Binding a Helical Surface on an IS30 Family Transposase

The target is an IS30 family transposase from the bacterium Dolosigranulum pigrum, and the sequence used here may be a single domain of it. Enzymes of this kind move mobile DNA elements from place to place. The binder is a small protein of 75 residues.

Target sequence: MSERPESVLNRKEFGHWEADLVKDKKTKNQPAIITLVERQTRFAFTMKINNFKSDAVLMAFQNMLHKKEQLFKSITFDNGSEFSKVHKLETKQLQIYFAHAYSSWERGTNENFNQMLREHIPKGISLHQYSKDYLETVTYFINRMYRACLDGLSAEECFLLAHQPD

Starting binder sequence: MSEKQRKMFAKLRRFFRGEASELYREGIISDDEYDDILDRLDKLPPLSEEAIKLMSKIANLRQEKDAEDLERRAQ

Where does the binder sit? Mostly on helical target residues: Glu119 and His120, then Asp133, Tyr134, Glu136, Thr137, Tyr140, Phe141 and Arg144, with Glu156 at the edge. Loop residues Ser131 and Gln164 lie nearby. The surface mixes aromatic rings with charges of both signs. The binder meets it with helix 1, helix 3 and a loop residue, Leu47. All structures and effects described here are computed, not measured; they are plausible predictions that no experiment has confirmed. Each candidate below is compared with the baseline, the best design so far, which at first is the starting design.

1. Q: Take F15S/A59G. In the baseline, Phe15 on helix 1 lies against target Tyr140, Phe141 and Arg144, while Ala59 on helix 3 rests on Tyr140. What happens when both side chains shrink?

A: Computed binding goes down sharply, and the baseline stays. The model no longer places the binder with confidence, so new contacts cannot be read. A likely reason is lost hydrophobic surface, though the two mutations are not separated.

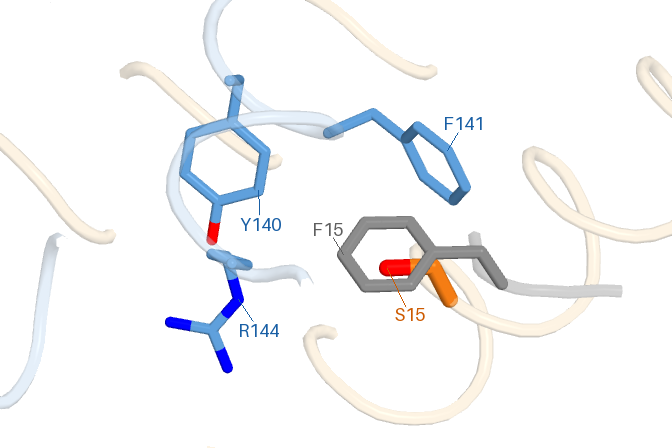
Close-up of F15S near target Tyr140, Phe141 and Arg144, with the old side chain gray, the new one orange and the target blue. Throughout, dashed lines are the polar contacts of just the one model drawn; the description keeps to bonds found in a majority of the models.

2. Q: Now M8A/F15K, with both residues on helix 1. Met8 covers target His120, and Phe15 has the contacts just described. Can a small residue and a charged one replace them?

A: The candidate is predicted to impair binding severely, so the baseline is unchanged. Again no reliable placement emerges. Lys15 would bring positive charge towards a site containing Arg144, which may contribute, but M8A could matter too.

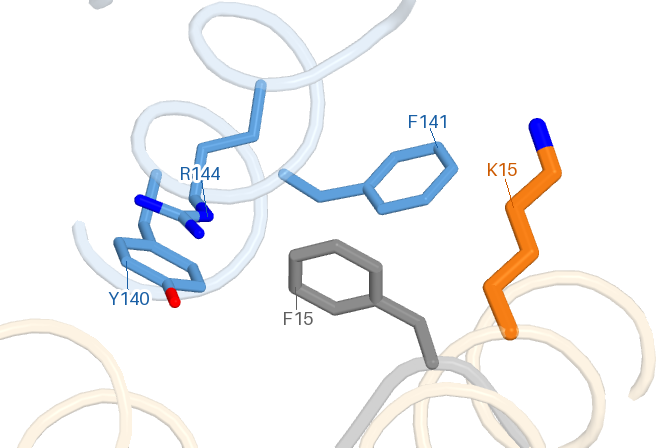
Close-up of F15K with target residues Tyr140, Phe141 and Arg144.

3. Q: Consider M8Q/S56H. Met8 covers His120, and Ser56 on helix 3 only grazes Asp133, Glu136 and Thr137. What might two larger or more polar groups do here?

A: This pair is computed to be favorable, and both mutations are carried into the baseline. Gln8 now touches Glu119 and His120 and hydrogen-bonds to His120; His56 rests on Asp133 and Glu136 and hydrogen-bonds to Glu136. Polar partners for a polar patch probably help, though the share of each is unknown.

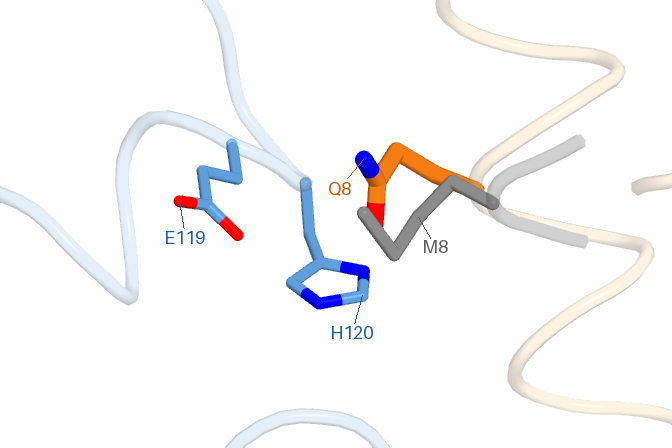
Close-up of M8Q with target residues Glu119 and His120.

4. Q: What of K53P/H56T, both on helix 3? Lys53 forms a salt bridge with target Asp133, and His56 has its new contacts with Asp133 and Glu136.

A: Strongly disfavored by the calculation, the pair is dropped. Pro53 has no lasting target contact, Thr56 hydrogen-bonds to Thr137 instead, and Gln8 loses its hydrogen bond to His120. Proline fits poorly inside a helix, which may be much of the trouble, but H56T is changed at the same time.

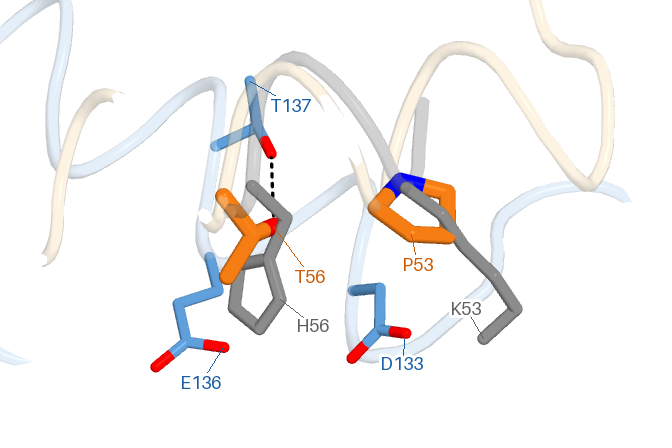
Close-up of K53P and H56T with target residues Asp133, Glu136 and Thr137.

5. Q: In F16W/I52A, one side chain grows and another shrinks. Phe16 on helix 1 lies against Thr137 and Tyr140; Ile52 on helix 3 covers Asp133 and Tyr134. Does the exchange balance?

A: It does not, by a wide margin: computed binding falls and the baseline holds. The binder's position becomes uncertain. Perhaps the larger ring fits badly, or the small alanine leaves Tyr134 less covered; the pair cannot tell us which.

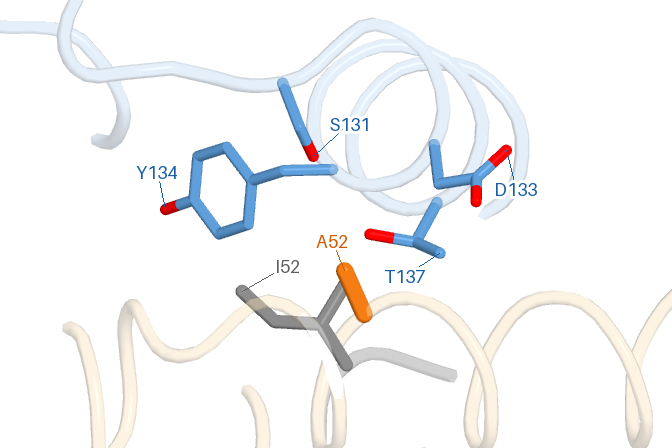
Close-up of I52A with target residues Ser131, Asp133, Tyr134 and Thr137.

6. Q: Look at charge in E19R/R62K. Glu19 on helix 1 contacts and hydrogen-bonds to target Tyr140 and forms a salt bridge with Arg144. Arg62 on helix 3 lies along Tyr140 and Arg144, despite sharing the latter's charge. What follows from reversing one charge and keeping the other?

A: A large loss is predicted, and neither mutation is kept. Arg19 now sits near Arg144 with like charge, and Lys62 makes only slight contact with Tyr140. Replacing an attraction with a repulsion is a reasonable explanation, with R62K as a possible second cause.

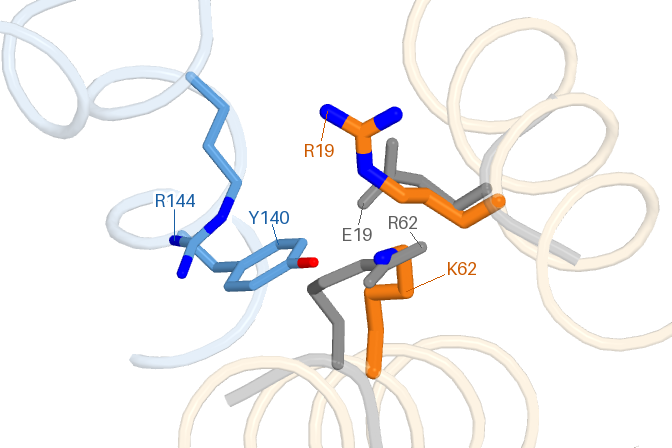
Close-up of E19R and R62K with target residues Tyr140 and Arg144.

7. Q: F15M/E19T is gentler: methionine is still hydrophobic, and threonine is still polar. Phe15 touches Tyr140, Phe141 and Arg144, while Glu19 holds Tyr140 and Arg144. Is that similarity enough?

A: The calculation says no, and heavily so; the baseline remains. Met15 keeps Phe141 and Arg144 but not Tyr140, and Thr19 scarcely reaches Tyr140 or Arg144. Glu22 gains a salt bridge with Arg144, yet this does not rescue the candidate. Loss of the aromatic ring and of the charge at 19 may both count.

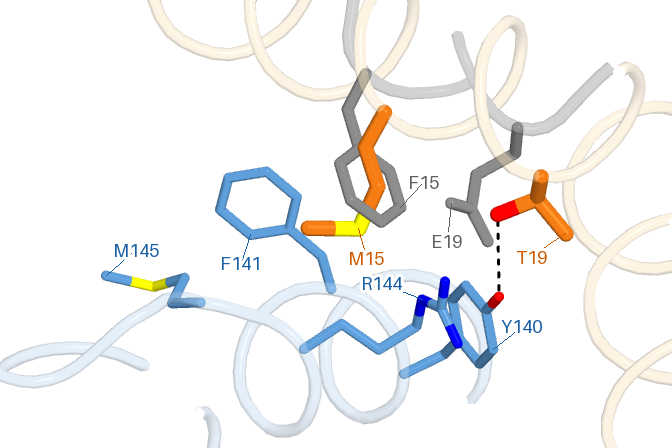
Close-up of F15M and E19T with target residues Tyr140, Phe141, Arg144 and Met145.

8. Q: L47Q/L70A moves to the edges. Leu47, in a loop, rests on target Tyr134; Leu70 on helix 3 has only light contact with Leu160 and Gln164. How much do they matter?

A: Computed binding is essentially level, so the baseline is retained. Gln47 touches Tyr134 only lightly, and Ala70 has no steady partner. These edge contacts probably contribute little, at least when changed together.

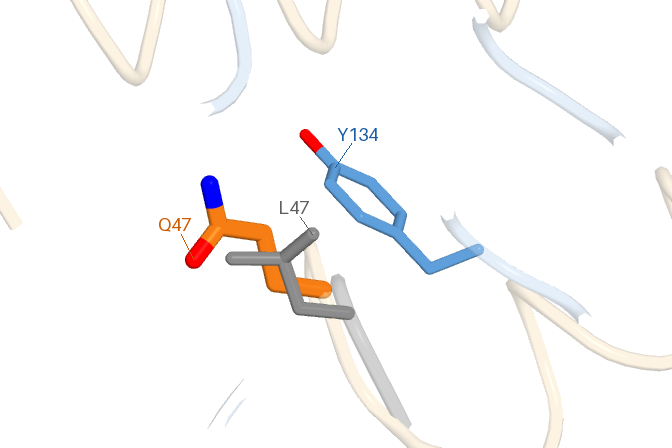
Close-up of L47Q with target residue Tyr134.

9. Q: With F16L/R62I, hydrophobicity is kept at one position and introduced at the other. Phe16 covers Thr137 and Tyr140; Arg62 lies along Tyr140 and Arg144. Could leucine and isoleucine serve?

A: Binding is predicted to be much weaker, and the mutations are not adopted. No trustworthy pose remains to show new contacts. Leucine lacks the aromatic ring of Phe16, a plausible loss beside Tyr140, but R62I may share the blame.

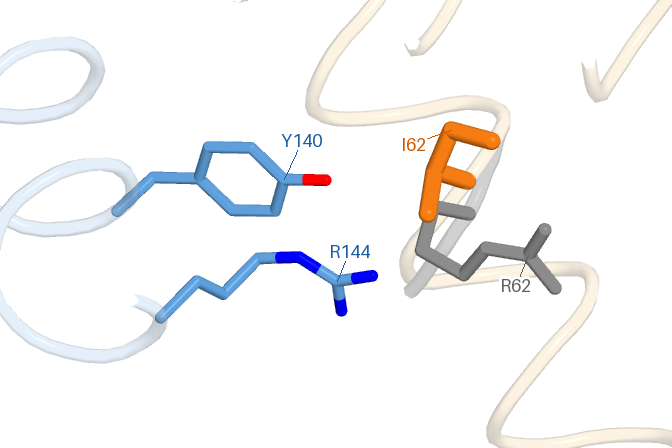
Close-up of R62I with target residues Tyr140 and Arg144.

10. Q: H56Y/R62S alters two helix 3 residues. His56 contacts Asp133 and Glu136, with a hydrogen bond to Glu136, and Arg62 spans Tyr140 and Arg144. Which contacts survive?

A: Despite a far worse prediction, Tyr56 keeps all the listed contacts of His56, including the hydrogen bond. Ser62, however, only brushes Tyr140 and Arg144. The short side chain at 62 is therefore a natural suspect, not a proven one. The baseline is unaltered.

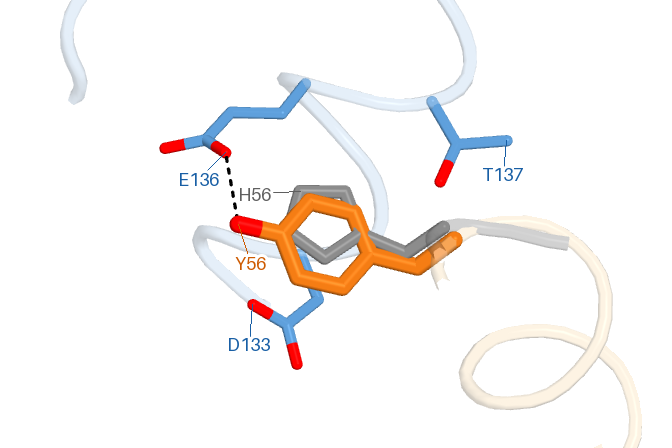
Close-up of H56Y with target residues Asp133, Glu136 and Thr137.

11. Q: F16Y/E19D looks conservative: one mutation adds a hydroxyl to a ring, the other shortens an acid. Phe16 lies on Thr137 and Tyr140; Glu19 engages Tyr140 and Arg144. Is a near match good enough?

A: The pair is computed to be highly unfavorable, leaving the baseline in place. The binder's placement is again unsettled. The shorter acid may reach its partners less well, and the added hydroxyl may suit a hydrophobic contact poorly, but neither effect is isolated.

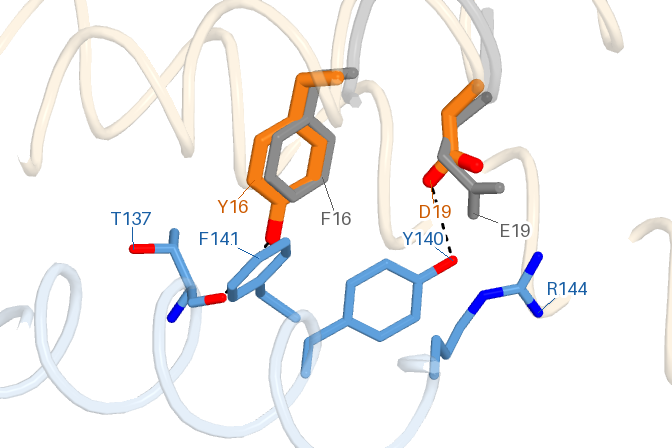
Close-up of F16Y and E19D with target residues Thr137, Tyr140, Phe141 and Arg144.

12. Q: L12Y/F15W enlarges two helix 1 residues. Leu12 covers target His120 and Phe141; Phe15 lies against Tyr140, Phe141 and Arg144. Does more aromatic surface mean better binding?

A: Not here: binding is predicted to suffer greatly, and the baseline stands. Tyr12 keeps its contacts and adds hydrogen bonds to His120 and Tyr134, but Trp15 loses Tyr140. Glu19 also stops resting on Tyr140, and Leu47 leaves Tyr134. The extra bulk probably disturbs neighboring contacts.

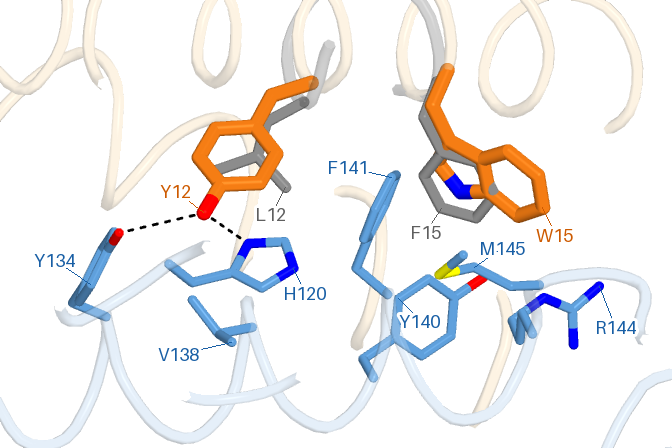
Close-up of L12Y and F15W with target residues His120, Tyr134, Val138, Tyr140, Phe141, Arg144 and Met145.

13. Q: In F16G/R62K, Phe16 gives up its whole side chain against Thr137 and Tyr140, while Arg62, beside Tyr140 and Arg144, keeps its positive charge as lysine. What is left?

A: Very little, according to the calculation, which disfavors the pair strongly; the baseline continues. The model offers no dependable pose. Glycine removes the ring and also makes a helix more flexible, a likely cause, although R62K cannot be cleared.

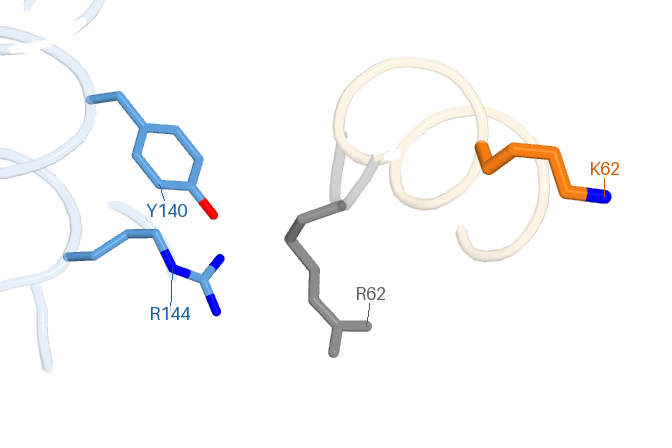
Close-up of R62K, laid onto the earlier design's pose, with target residues Tyr140 and Arg144.

14. Q: Q8E/L12Q makes helix 1 more polar. Gln8 touches Glu119 and His120 and hydrogen-bonds to the latter; Leu12 covers His120 and Phe141. Will the surface accept this?

A: Computed binding drops steeply, and the baseline is not replaced. Where the binder sits is no longer clear. Glu8 would bring negative charge near Glu119, and Gln12 would put a polar group where leucine met Phe141; either could explain the loss.

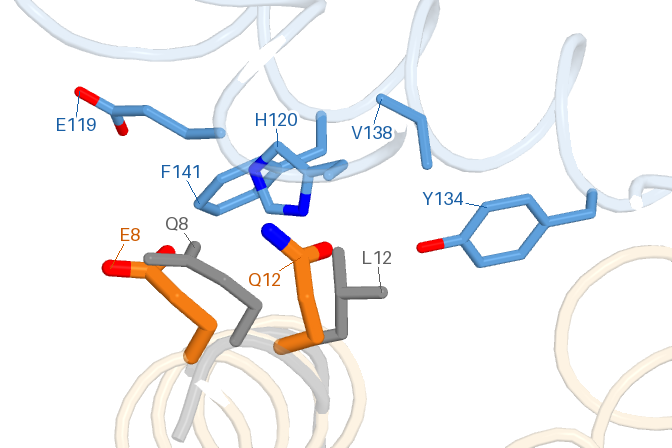
Close-up of Q8E and L12Q, laid onto the earlier design's pose, with target residues Glu119, His120, Tyr134, Val138 and Phe141.

15. Q: K53R/L70K works on helix 3. Lys53 has a salt bridge with Asp133, and Leu70 lightly meets Leu160 and Gln164. Does arginine equal lysine, and does lysine improve the edge?

A: The prediction hardly moves, so the baseline is kept. Arg53 only skims Asp133, and Gln8 loses its hydrogen bond to His120, while Lys70 now rests on Gln164. Gains and losses may offset each other, but the contacts alone do not settle it.

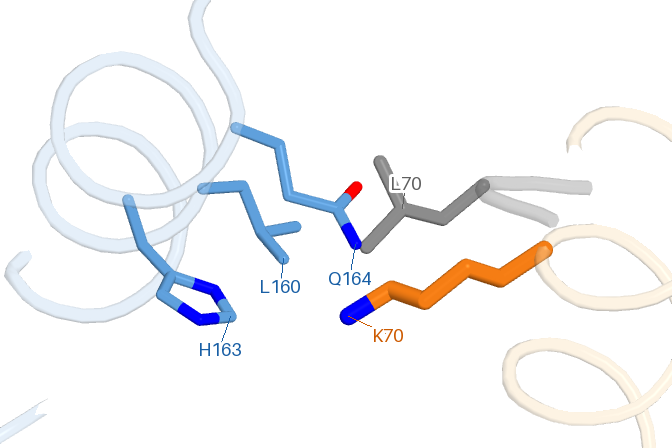
Close-up of L70K with target residues Leu160, His163 and Gln164.

16. Q: E19W/R62Q removes a charge from each helix. Glu19 contacts Tyr140 and pairs with Arg144; Arg62 lies along both. Can a large ring and a neutral amide take over?

A: The candidate is predicted to impair binding badly, and the baseline persists. No firm placement results. Tryptophan cannot offer Arg144 a negative charge, which may be the main deficit, though R62Q changes too.

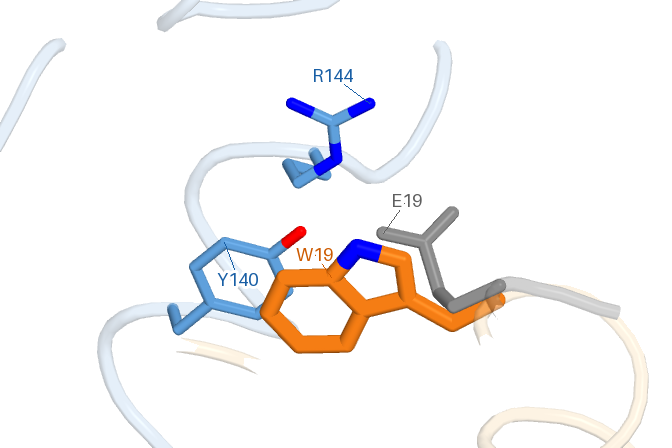
Close-up of E19W, laid onto the earlier design's pose, with target residues Tyr140 and Arg144.

17. Q: Next comes L47Y/D66E. Leu47 in the loop rests on target Tyr134. Asp66 on helix 3 forms a salt bridge with Arg144 but lies near the like-charged Glu156. What do a ring and a longer acid change?

A: The pair is predicted to improve binding, and both mutations join the baseline. Tyr47 still rests on Tyr134, and Glu66 keeps both the salt bridge and the nearby like charge; Glu19 loses its own salt bridge with Arg144. The listed contacts do not explain the gain, though a ring against Tyr134 may help.

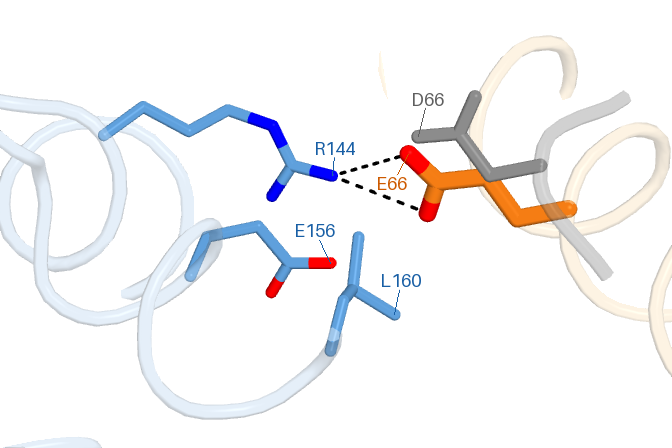
Close-up of D66E with target residues Arg144, Glu156 and Leu160.

18. Q: Finally, H56S/A59N on helix 3. His56 contacts Asp133 and Glu136, with a hydrogen bond to Glu136; Ala59 rests on Tyr140. What if one shrinks and the other becomes larger and polar?

A: A severe drop is computed, and the baseline survives. Ser56 only grazes Asp133 and Thr137, while Asn59 still rests on Tyr140. Glu19 regains its salt bridge with Arg144, but Gln8 loses its hydrogen bond to His120 and Gln63 leaves Tyr140. Losing the histidine contacts is a likely factor, with A59N unresolved.

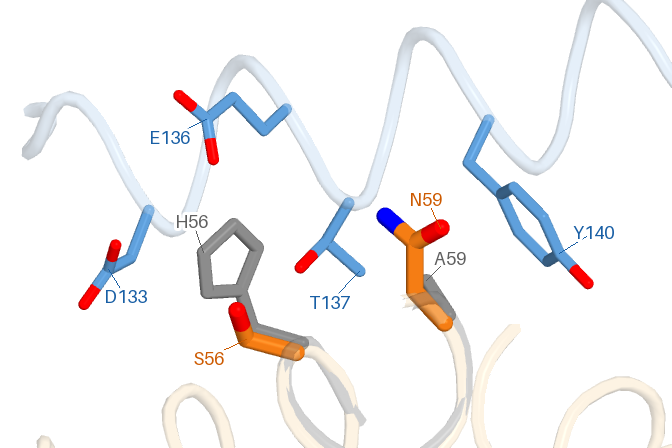
Close-up of H56S and A59N with target residues Asp133, Glu136, Thr137 and Tyr140.

The overall best is the last baseline, the starting design plus M8Q, S56H, L47Y and D66E. It is predicted to bind far better than the start.

Final binder sequence: MSEKQRKQFAKLRRFFRGEASELYREGIISDDEYDDILDRLDKLPPYSEEAIKLMHKIANLRQEKEAEDLERRAQ

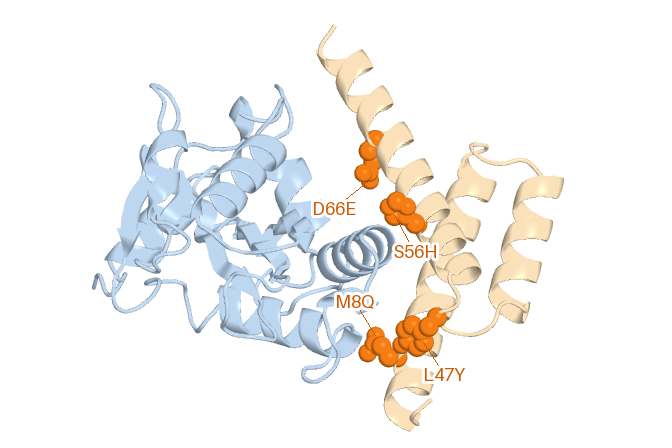
The whole final complex, with the target pale blue, the binder pale orange and the side chains that differ from the start shown as orange spheres.

So what does this target want from a binder? The predictions favor a hydrophobic helix 1 face, with leucine at 12 and phenylalanine at 15 and 16, against His120, Thr137, Tyr140 and Phe141. Every replacement tried at these positions comes out far worse, always alongside a second mutation. At 19, glutamate is favored over arginine, threonine, aspartate and tryptophan, with the same caution. On helix 3, keep Ile52, Ala59 and Arg62, whose replacements all appear in strongly disfavored pairs.

Around this core, polar groups seem useful: glutamine at 8 near His120, histidine at 56 near Glu136, and an acid at 66 facing Arg144. Position 47 tolerates glutamine, and tyrosine there belongs to a favorable pair. Position 70 appears forgiving. What should be avoided? Small or charged residues in place of the helix 1 rings, positive charge at 19, and proline at 53 are the clearest warnings, each still awaiting a test on its own.